The target is a response regulator receiver domain-containing protein from Algoriphagus, and the sequence used here may cover only one of its domains. The site spans a helix, a strand and the loops beside them, and the binder is an antibody Fv of 228 residues.

Target sequence: MLSTPIHRILLLDDDRIQKILTEKRLLKINSGIEFVYFDLPSKALDYLKTEQVDVLLVDLNLPEMSGWEFVDEVEKVSSKSKVILQSGSVEKEELHRANSDVRISDIFEKPLSESDLRSILGL

Starting design, VH and VL: VH: EVQLVQSGAEVKKPGSSVKVSCKASGYSFSYLAIHWVRQAPGQGLEWIGEILPAFAETKYNQKFKDRATLTVDKSTSTAYMELSSLRSEDTAVYYCARREFVNKYAPIGVWGQGTLVTVSS VL: DIQMTQSPSSVSASVGDRVTITCKASQSIEKYLAWYQQKPGKSPKLLIYKVGNRYSGVPSRFSDSGSGTDFTLTISSLQPEDFATYFCQQHYSLPLTFGGGTKVEIK

Predicted structure:
């Protein structure tokens, strides 16, 4: 796996059930991970103006803006985070779009499995 | 751990076909491309093609386009490479390898152990 | 297709030596170059990708540099386990293409 130590992960998803599941599974894998959660893109962007995260786990379907628009906005305020997309269903067009975008590291179908989260952590 | 495990060595006659399997484990199979690369004895590496498992979308090196067929079985997380109309110059170790990120500029980092295909008359 | 030309084809070196391998692309690949190590009978192992990004578990004595068409892999202090064949690979566009390899041998 690629060598980047992961200490802080930000989840942007307006589904509280997904937040609970993701946090629980992630901390079971590595209890030392700092898990940061937002349900609104605007609040996540405000946080990122002053804070650095190693992984941005971004749902494609969000209030205020799409996950794609969020990635555009993140590039304006932060450029160092690994950007990972998630969706309830990964359609062909979404996969092709992620395939063509150098900013996107991974895409996953929700709910994220333990295997998915280990991959995100570089394990 | 992420692993790609390939089928065993094959000895083939000229004009026949070979199908090599590559079983993936330890990651989400659907969204990372599987590449196929070969290496003739004592020679360099040659890219055959890639497949995106989610929709079985393929891209081929023009050299192999008419003889190579890449497929996947998502239910078993297994990729396949079939090479037809075999010739002696097709004798090589065939590797499957995984792209490390979803984007097409991502490097190849995880390789299968290789499958020796020997084509002899 | 982007041709990758690698030199030298072989180098004889001693433990502790600095080894430099060069790789030239026939057209710009920006920084999308990868370096692999391969030992006889084994699969290639990724060392570095997108110039400057060491793969997991790769010792810091391996570094690279370059952009555009001219690239260099450096092993700062050769160790016994580093005697192997090294090759570059552009990961900029399809078809993926590889350098011809550089065999690093014990002097």
């Amino acid at each position: 796996m690629l060598s980047t130590p992961i200490h802080r992960i930000l989840l942007l998803d307006d589904d509280r059930i997904q937040k609970i599941l993701t946090e629980k599974r992630l901390l079971k894998i590595n209890s030392g991970i700092e898990f940061v959660y937002f349900d609104l893109p605007s609040k996540a962007l405000d946080y990122l103006k002053t804070e650095q995260v190693d992984v941005l786990l971004v749902d494609l379907n969000l209030p205020e803006m799409s996950g794609w628009e969020f990635v555009d906005e993140v590039e304006k305020v932060s450029s160092k985070s690994k950007v990972i997309l998630q969706s309830g269903s990964v359609e062909k067009e979404e996969l092709h779009r992620a395939n063509s975008d150098v900013r996107i590291s991974d895409i996953f179908e929700k709910p994220l499995s333990e295997s998915d989260l280990r991959s995100i952590l570089g394990l | 751990e992420v692993q790609l495990v390939q089928s065993g060595a094959e000895v083939k006659k000229p004009g026949s076909s070979v199908k090599v399997s590559c079983k993936a484990s330890g990651y989400s199979f659907s969204y990372l491309a599987i590449h196929w690369v070969r290496q003739a004895p004592g020679q360099g590496l040659e890219w055959i093609g890639e497949i995106l498992p989610a929709f079985a979308e393929t891209k081929y090196n023009q050299k192999f386009k008419d003889r190579a067929t890449l497929t996947v079985d998502k239910s078993t997380s297994t990729a396949y490479m079939e090479l037809s109309s075999l010739r002696s110059e097709d004798t090589a170790v065939y590797y499957c390898a995984r792209r490390e990120f979803v984007n097409k500029y991502a490097p190849i980092g995880v390789w299968g152990q290789g499958t020796l295909v020997t084509v002899s008359s | 297709d982007i041709q990758m030309t690698q030199s030298p084809s072989s180098v004889s070196a001693s433990v502790g030596d600095r080894v430099t391998i060069t790789c030239k692309a026939s057209q710009s690949i920006e920084k999308y170059l990868a370096w692999y190590q391969q030992k006889p009978g084994k699969s290639p192992k990724l060392l570095i990708y997108k110039v400057g990004n060491r793969y997991s578990g790769v010792p810091s004595r391996f570094s690279d540099s370059g952009s555009g068409t001219d690239f260099t892999l450096t092993i700062s202090s050769l160790q016994p386990e580093d005697f192997a064949t090294y090759f570059c690979q552009q990961h900029y566009s399809l078809p993926l293409t590889f350098g011809g390899g550089t065999k690093v041998e014990i002097k």

All structures and binding effects described here are computed, not measured. Residues are numbered sequentially along each chain, without an antibody numbering scheme.

In the starting model, VH Phe55 and Glu57 of CDR-H2 lie against the target helix that carries Lys92, Leu95 and His96. VH Tyr31 of CDR-H1 covers a hydrophobic patch formed by target Val90, Leu95 and Ile107, while CDR-H3 follows the target from Ala98 to Ile107. Each candidate is made from, and compared with, the best design so far, called the baseline.

## Candidate 1

VH Leu52Asn/Arg99Thr/Lys104Leu yields a binder predicted to grip the target far less firmly than the baseline. In the baseline, VH Arg99 hydrogen-bonds to target Asn99, VH Lys104 pairs with the same residue backbone to backbone, and VH Leu52 makes no consistent contact. Threonine may be too short to replace the arginine, but the candidate cannot be placed reliably on the target, and the effects of the three edits cannot be separated.

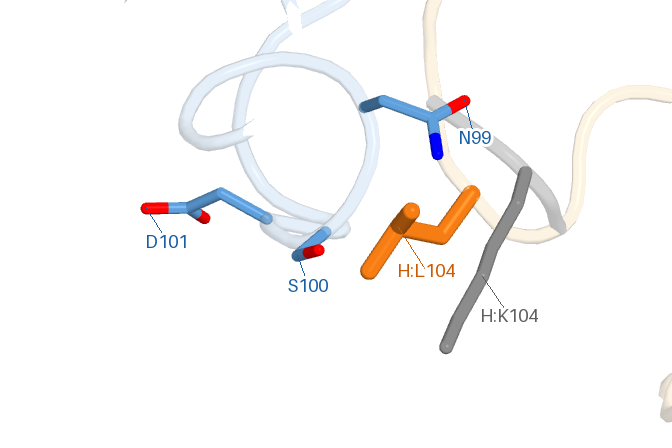
VH Lys104Leu is laid onto the baseline pose near target Asn99, Ser100 and Asp101, with the old side chain gray, the new one orange and target residues blue. Dashes in these pictures mark polar contacts in a single prediction; the text follows the consensus of the predictions, so the two can differ.

## Candidate 2

VH Gly26Lys/Leu32Phe together with VL Tyr32Arg greatly impairs predicted binding. Before the edits, VH Gly26 and Leu32 only graze target Ser115 and Asp106, respectively, while VL Tyr32 rests on target Val102. No dependable complex emerges afterwards. A charge beside that valine could be unfavorable, as could extra bulk in CDR-H1.

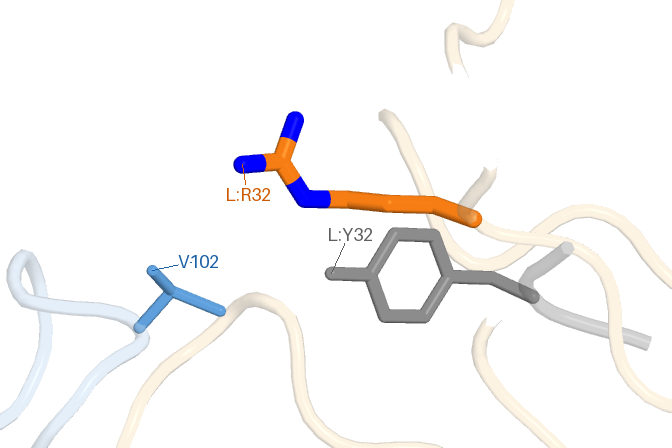
VL Tyr32Arg is shown with target Val102.

## Candidate 3

The VH Phe55Ser candidate's predicted affinity falls sharply. The original ring lies against target Glu91, Lys92 and Leu95, and with serine the model finds no convincing bound arrangement. A small polar side chain probably cannot cover the leucine and the aliphatic parts of the two charged residues.

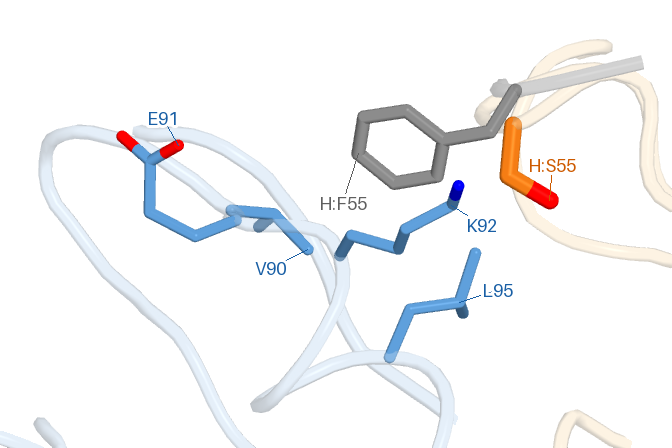
VH Phe55Ser is laid onto the baseline pose beside target Val90, Glu91, Lys92 and Leu95.

## Candidate 4

With VH Lys104His, computed affinity appears higher than that of the baseline. Histidine keeps the backbone pairing that lysine makes with target Asn99, adds another hydrogen bond to that residue's backbone, and packs against target Asn99 and Ser100. A compact polar ring seems to fit this end of the helix better than a long, flexible cation. The candidate becomes the baseline.

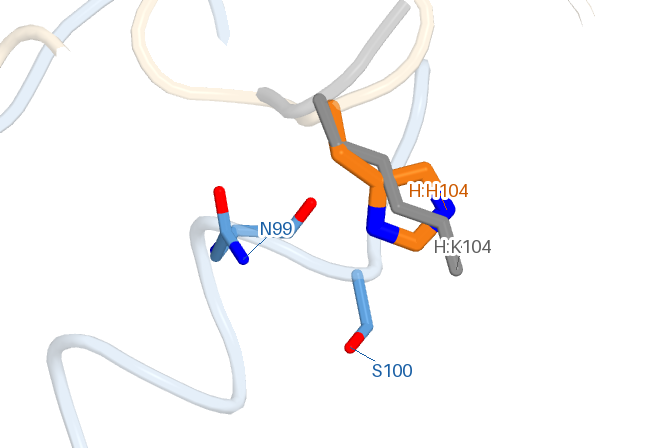
VH Lys104His is shown with target Asn99 and Ser100.

## Candidate 5

VH Ala33Pro gives a binder expected to hold the target much less firmly. The alanine has no persistent target contact, so lost contacts do not explain why the candidate lacks a reliable pose. Proline restricts the backbone and removes an amide hydrogen, which may distort CDR-H1.

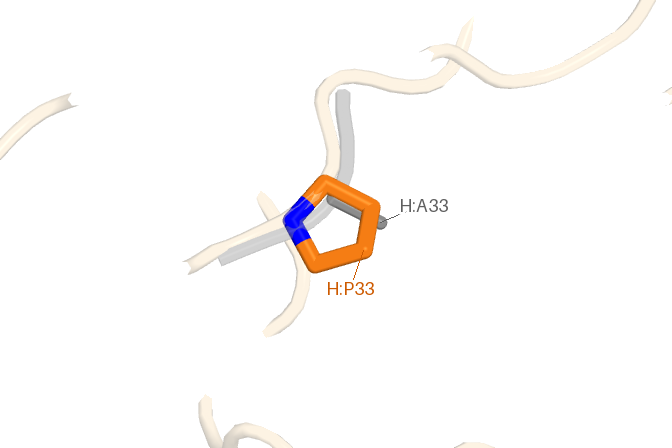
VH Ala33Pro is shown, with no target residue close enough to draw.

## Candidate 6

VH Phe55Lys severely weakens modelled binding. The ring's packing against target Glu91, Lys92 and Leu95 gives way to an uncertain complex. Lysine could in principle pair with target Glu91, but its narrow, charged side chain appears to be no substitute for a broad nonpolar face.

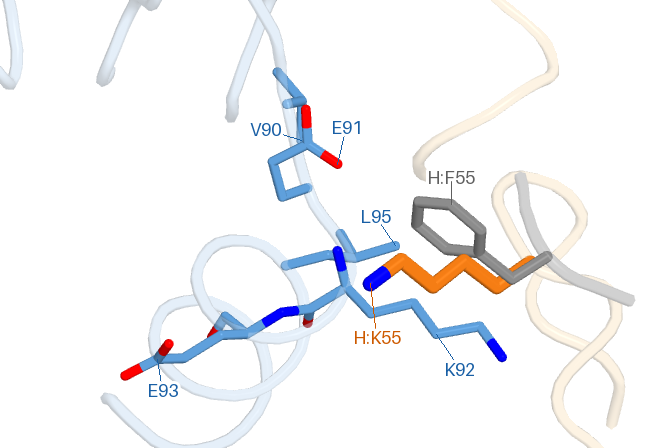
VH Phe55Lys is laid onto the baseline pose among target Val90, Glu91, Lys92, Glu93 and Leu95.

## Candidate 7

The VH Phe55Gly candidate's computed affinity drops steeply, and its position on the target is unresolved. Glycine leaves no side chain to meet the target helix, and it may also make CDR-H2 more flexible.

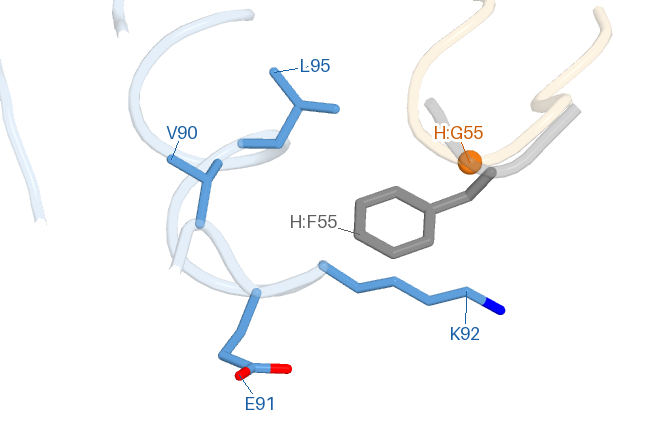
VH Phe55Gly is laid onto the baseline pose next to target Val90, Glu91, Lys92 and Leu95.

## Candidate 8

For VH Phe55Gln, predicted affinity is far lower than the baseline's, again without a trustworthy pose. Glutamine offers length without charge, yet fares like serine, lysine and glycine. The likely common cause is the loss of a large hydrophobic surface against target Glu91, Lys92 and Leu95. VH Phe55 stays.

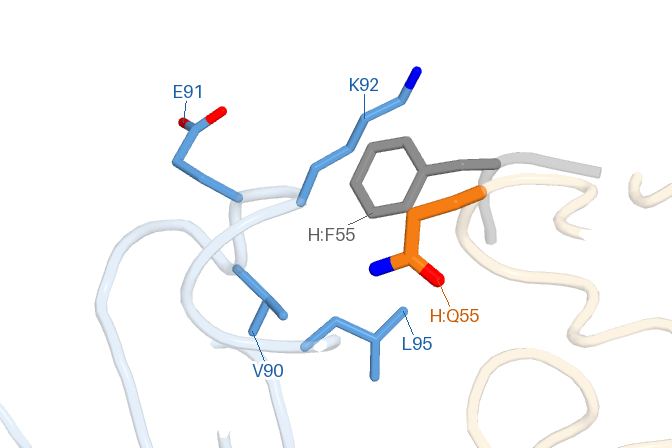
VH Phe55Gln is laid onto the baseline pose near target Val90, Glu91, Lys92 and Leu95.

## Candidate 9

VL Gly52Met yields a binder predicted to grip the target about as firmly as the baseline. Neither residue makes lasting contact from this CDR-L2 position, so the added side chain presumably has no target surface to bury. The edit is not carried forward.

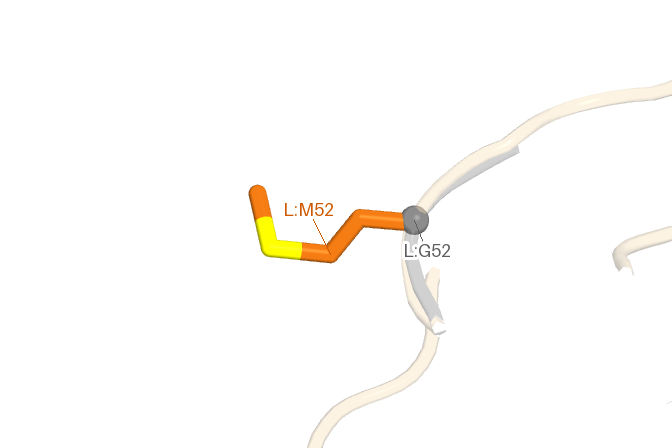
VL Gly52Met is shown, with no target residue within drawing distance.

## Candidate 10

VH Ala54Met/Glu57Gln/Asn103Phe strongly impairs computed binding. In the baseline, VH Ala54 brushes target Leu95, and VH Glu57 packs against and hydrogen-bonds to target His96. VH Asn103 lies against target Asp101 and Val102 and bonds to the backbone of target Val102 and Ile104. The candidate has no well-defined pose. Phenylalanine cannot reproduce the hydrogen bonds of an amide side chain, although crowding at VH position 54 or the lost charge at VH position 57 may also contribute.

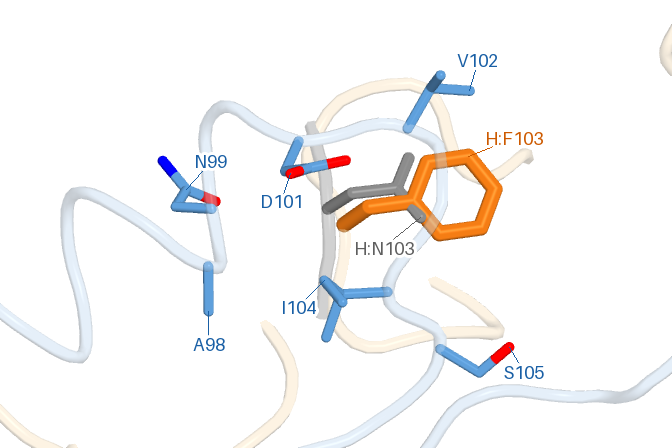
VH Asn103Phe is laid onto the baseline pose beside target Asn99, Asp101, Val102 and Ile104.

## Candidate 11

The VL Ser56Thr candidate's predicted affinity is essentially maintained. A glancing contact with target Ser3 is exchanged for one with target Leu2, suggesting that either small hydroxyl side chain is acceptable near the target's N-terminus. The baseline keeps serine.

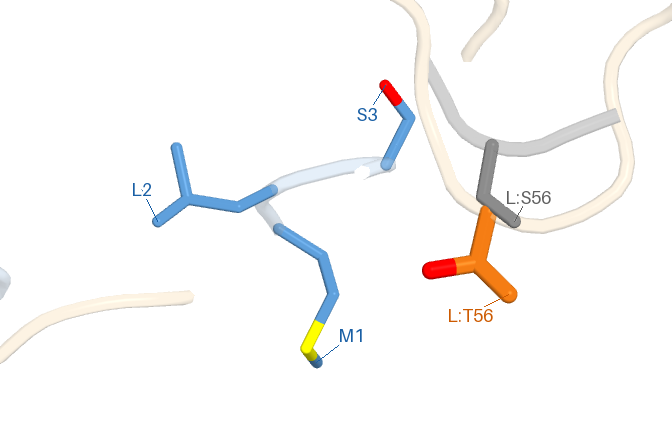
VL Ser56Thr is shown with target Met1, Leu2 and Ser3.

## Candidate 12

With VL Arg54Leu, modelled affinity seems about the same as the baseline's. Arginine has no stable target contact, and leucine only skims target Ser3. A hydrogen bond appears elsewhere, between VH Tyr31 and target Glu109, but brings no evident net benefit. The edit is not kept.

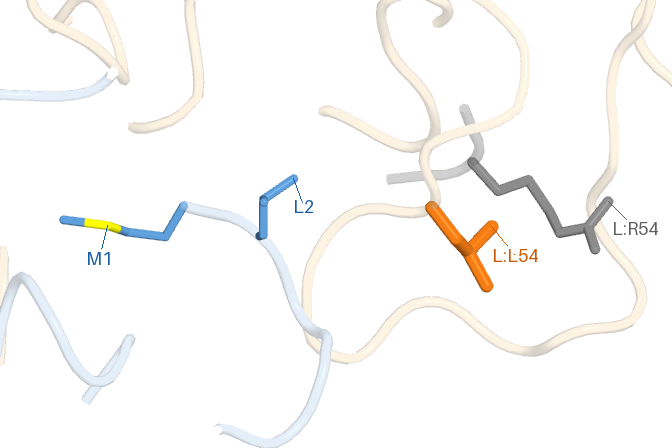
VL Arg54Leu is shown with target Met1 and Leu2.

## Candidate 13

VH Asn103Gln produces a binder expected to hold the target less firmly. Glutamine retains the packing and hydrogen bond with target Val102, but loses the bond to the backbone of target Ile104 and rests on target Asn99 in place of Asp101. VL Tyr32 also loses its packing against target Val102. The extra methylene probably puts the amide out of register with the target loop, and asparagine is retained.

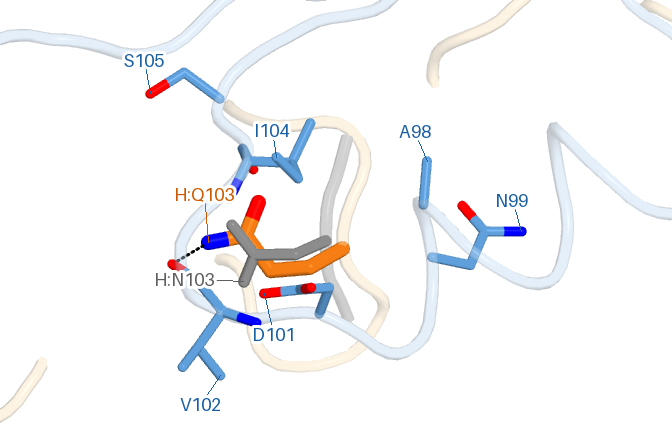
VH Asn103Gln is shown with target Asn99, Asp101, Val102 and Ile104.

## Candidate 14

VH Val102Gly/Asn103Ser/His104Pro greatly reduces predicted binding and leaves no credible complex. In the baseline, VH Val102 packs against target Ala98, Ile104, Ser105 and Asp106 and pairs with the Ser105 backbone, while the next two residues bond to the target loop and helix end. Glycine removes the packing side chain, serine shortens the polar reach, and proline cannot donate a backbone hydrogen bond. Any of these could account for the loss.

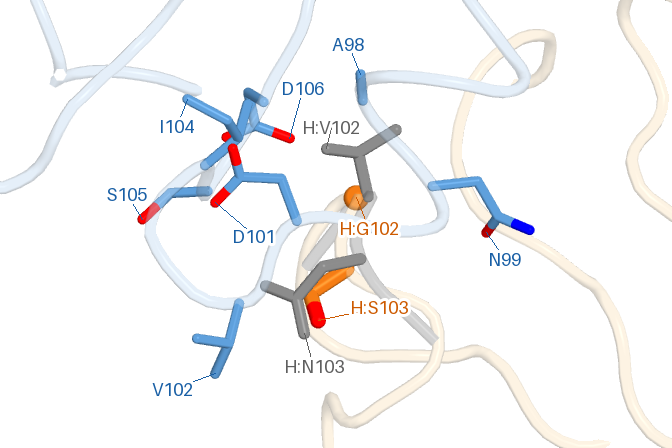
VH Val102Gly/Asn103Ser is laid onto the baseline pose near target Ala98, Val102, Ile104, Ser105 and Asp106.

## Candidate 15

The VH Leu52Ile candidate's predicted affinity increases. Leucine packs against target Leu95 in the current baseline, whereas isoleucine only lightly touches target Leu95 and Asn99. Elsewhere, VH Glu57 gains packing against target Lys92, and VH Arg99 loses its hydrogen bond to target Asn99. These contacts do not clearly explain the gain, though the β-branched side chain may help seat CDR-H2. The edit joins VH His104 in the baseline.

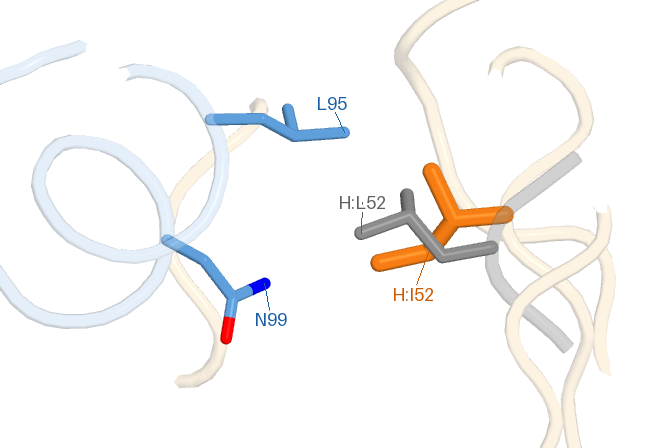
VH Leu52Ile is shown with target Leu95 and Asn99.

## Candidate 16

For VH Ser30Lys/Tyr31Phe/Phe101Gly, computed affinity appears higher than the baseline's. VH Lys30 forms a salt bridge with target Glu109, where serine has no regular contact. VH Phe31 keeps the tyrosine's packing against target Val90, Leu95 and Ile107 and extends it to Glu109. VH Gly101 gives up most of the contact with target Ser105.

Nearby, VH Val102 gains packing against target Ile107, while VH Ser28 loses its packing against target Phe108. VH Asn103 no longer packs against target Asp101 or bonds to the target Val102 backbone. The charge pair and added nonpolar packing plausibly outweigh these losses, but no single edit can be credited. All three enter the baseline.

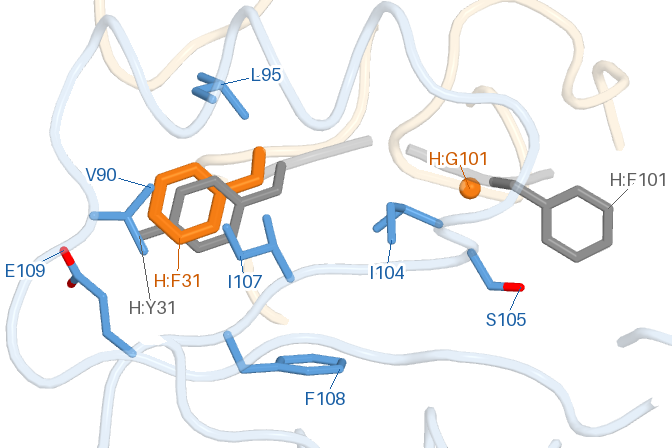
VH Tyr31Phe/Phe101Gly is shown with target Val90, Leu95, Ser105, Ile107 and Glu109.

## Candidate 17

VH Phe31Met/Ile52Ser/Arg99Gln yields a binder predicted to grip about as firmly as the baseline. VH Met31 still packs against target Val90, Ile107 and Glu109, though no longer against Leu95. VH Ser52 keeps a faint contact with target Leu95, and the marginal contacts of VH positions 52 and 99 with target Asn99 disappear. Methionine may preserve enough hydrophobic cover, or the edits may offset one another. The baseline is unchanged.

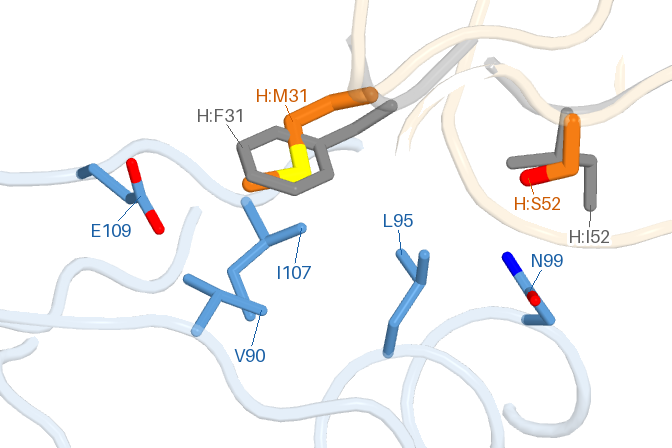
VH Phe31Met/Ile52Ser is shown with target Val90, Leu95, Asn99, Ile107 and Glu109.

## The final design and its interface

The best design overall is candidate 16, which differs from the start by VH Ser30Lys/Tyr31Phe/Leu52Ile/Phe101Gly/Lys104His. It is predicted to bind far better than the starting design, and its interface is modelled with confidence.

Final design, VH and VL: VH: EVQLVQSGAEVKKPGSSVKVSCKASGYSFKFLAIHWVRQAPGQGLEWIGEIIPAFAETKYNQKFKDRATLTVDKSTSTAYMELSSLRSEDTAVYYCARREGVNHYAPIGVWGQGTLVTVSS VL: DIQMTQSPSSVSASVGDRVTITCKASQSIEKYLAWYQQKPGKSPKLLIYKVGNRYSGVPSRFSDSGSGTDFTLTISSLQPEDFATYFCQQHYSLPLTFGGGTKVEIK

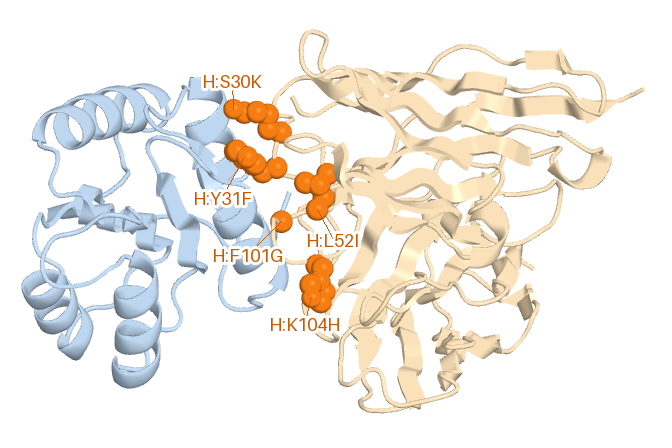
The whole final complex is shown with the target pale blue, the binder pale orange and the side chains that differ from the start as orange spheres.

The predictions favor a binder that covers the target's hydrophobic patch and adjoining helix with nonpolar side chains. VH position 55 is best served by phenylalanine against target Glu91, Lys92 and Leu95. VH position 31 suits a sizeable hydrophobic residue over target Val90 and Ile107, with methionine tolerated in one combination. Polar partners flank this packing: VH Lys30 meets target Glu109, and VH Glu57 meets target His96. At VH position 52, isoleucine is preferred to leucine despite making little direct contact.

In CDR-H3, the favored residues fit closely along the target backbone. VH Val102 supplies compact hydrophobic packing and pairs with target Ser105, the short amide of VH Asn103 suits the backbone of target Ile104, and VH His104 sets a polar ring against target Asn99. VH Tyr105 covers target Val102. At the rim, the VH Gly26 backbone bonds to target Ser115, and VL Tyr49, Tyr55 and Ser56 meet target Met1 and Leu2, although the CDR-L2 edits tried make little difference.

The predictions argue against small, polar or charged replacements for VH Phe55, a longer amide at VH position 103, proline at VH position 33, and removing the packing and hydrogen-bonding groups of VH positions 102 to 104 together.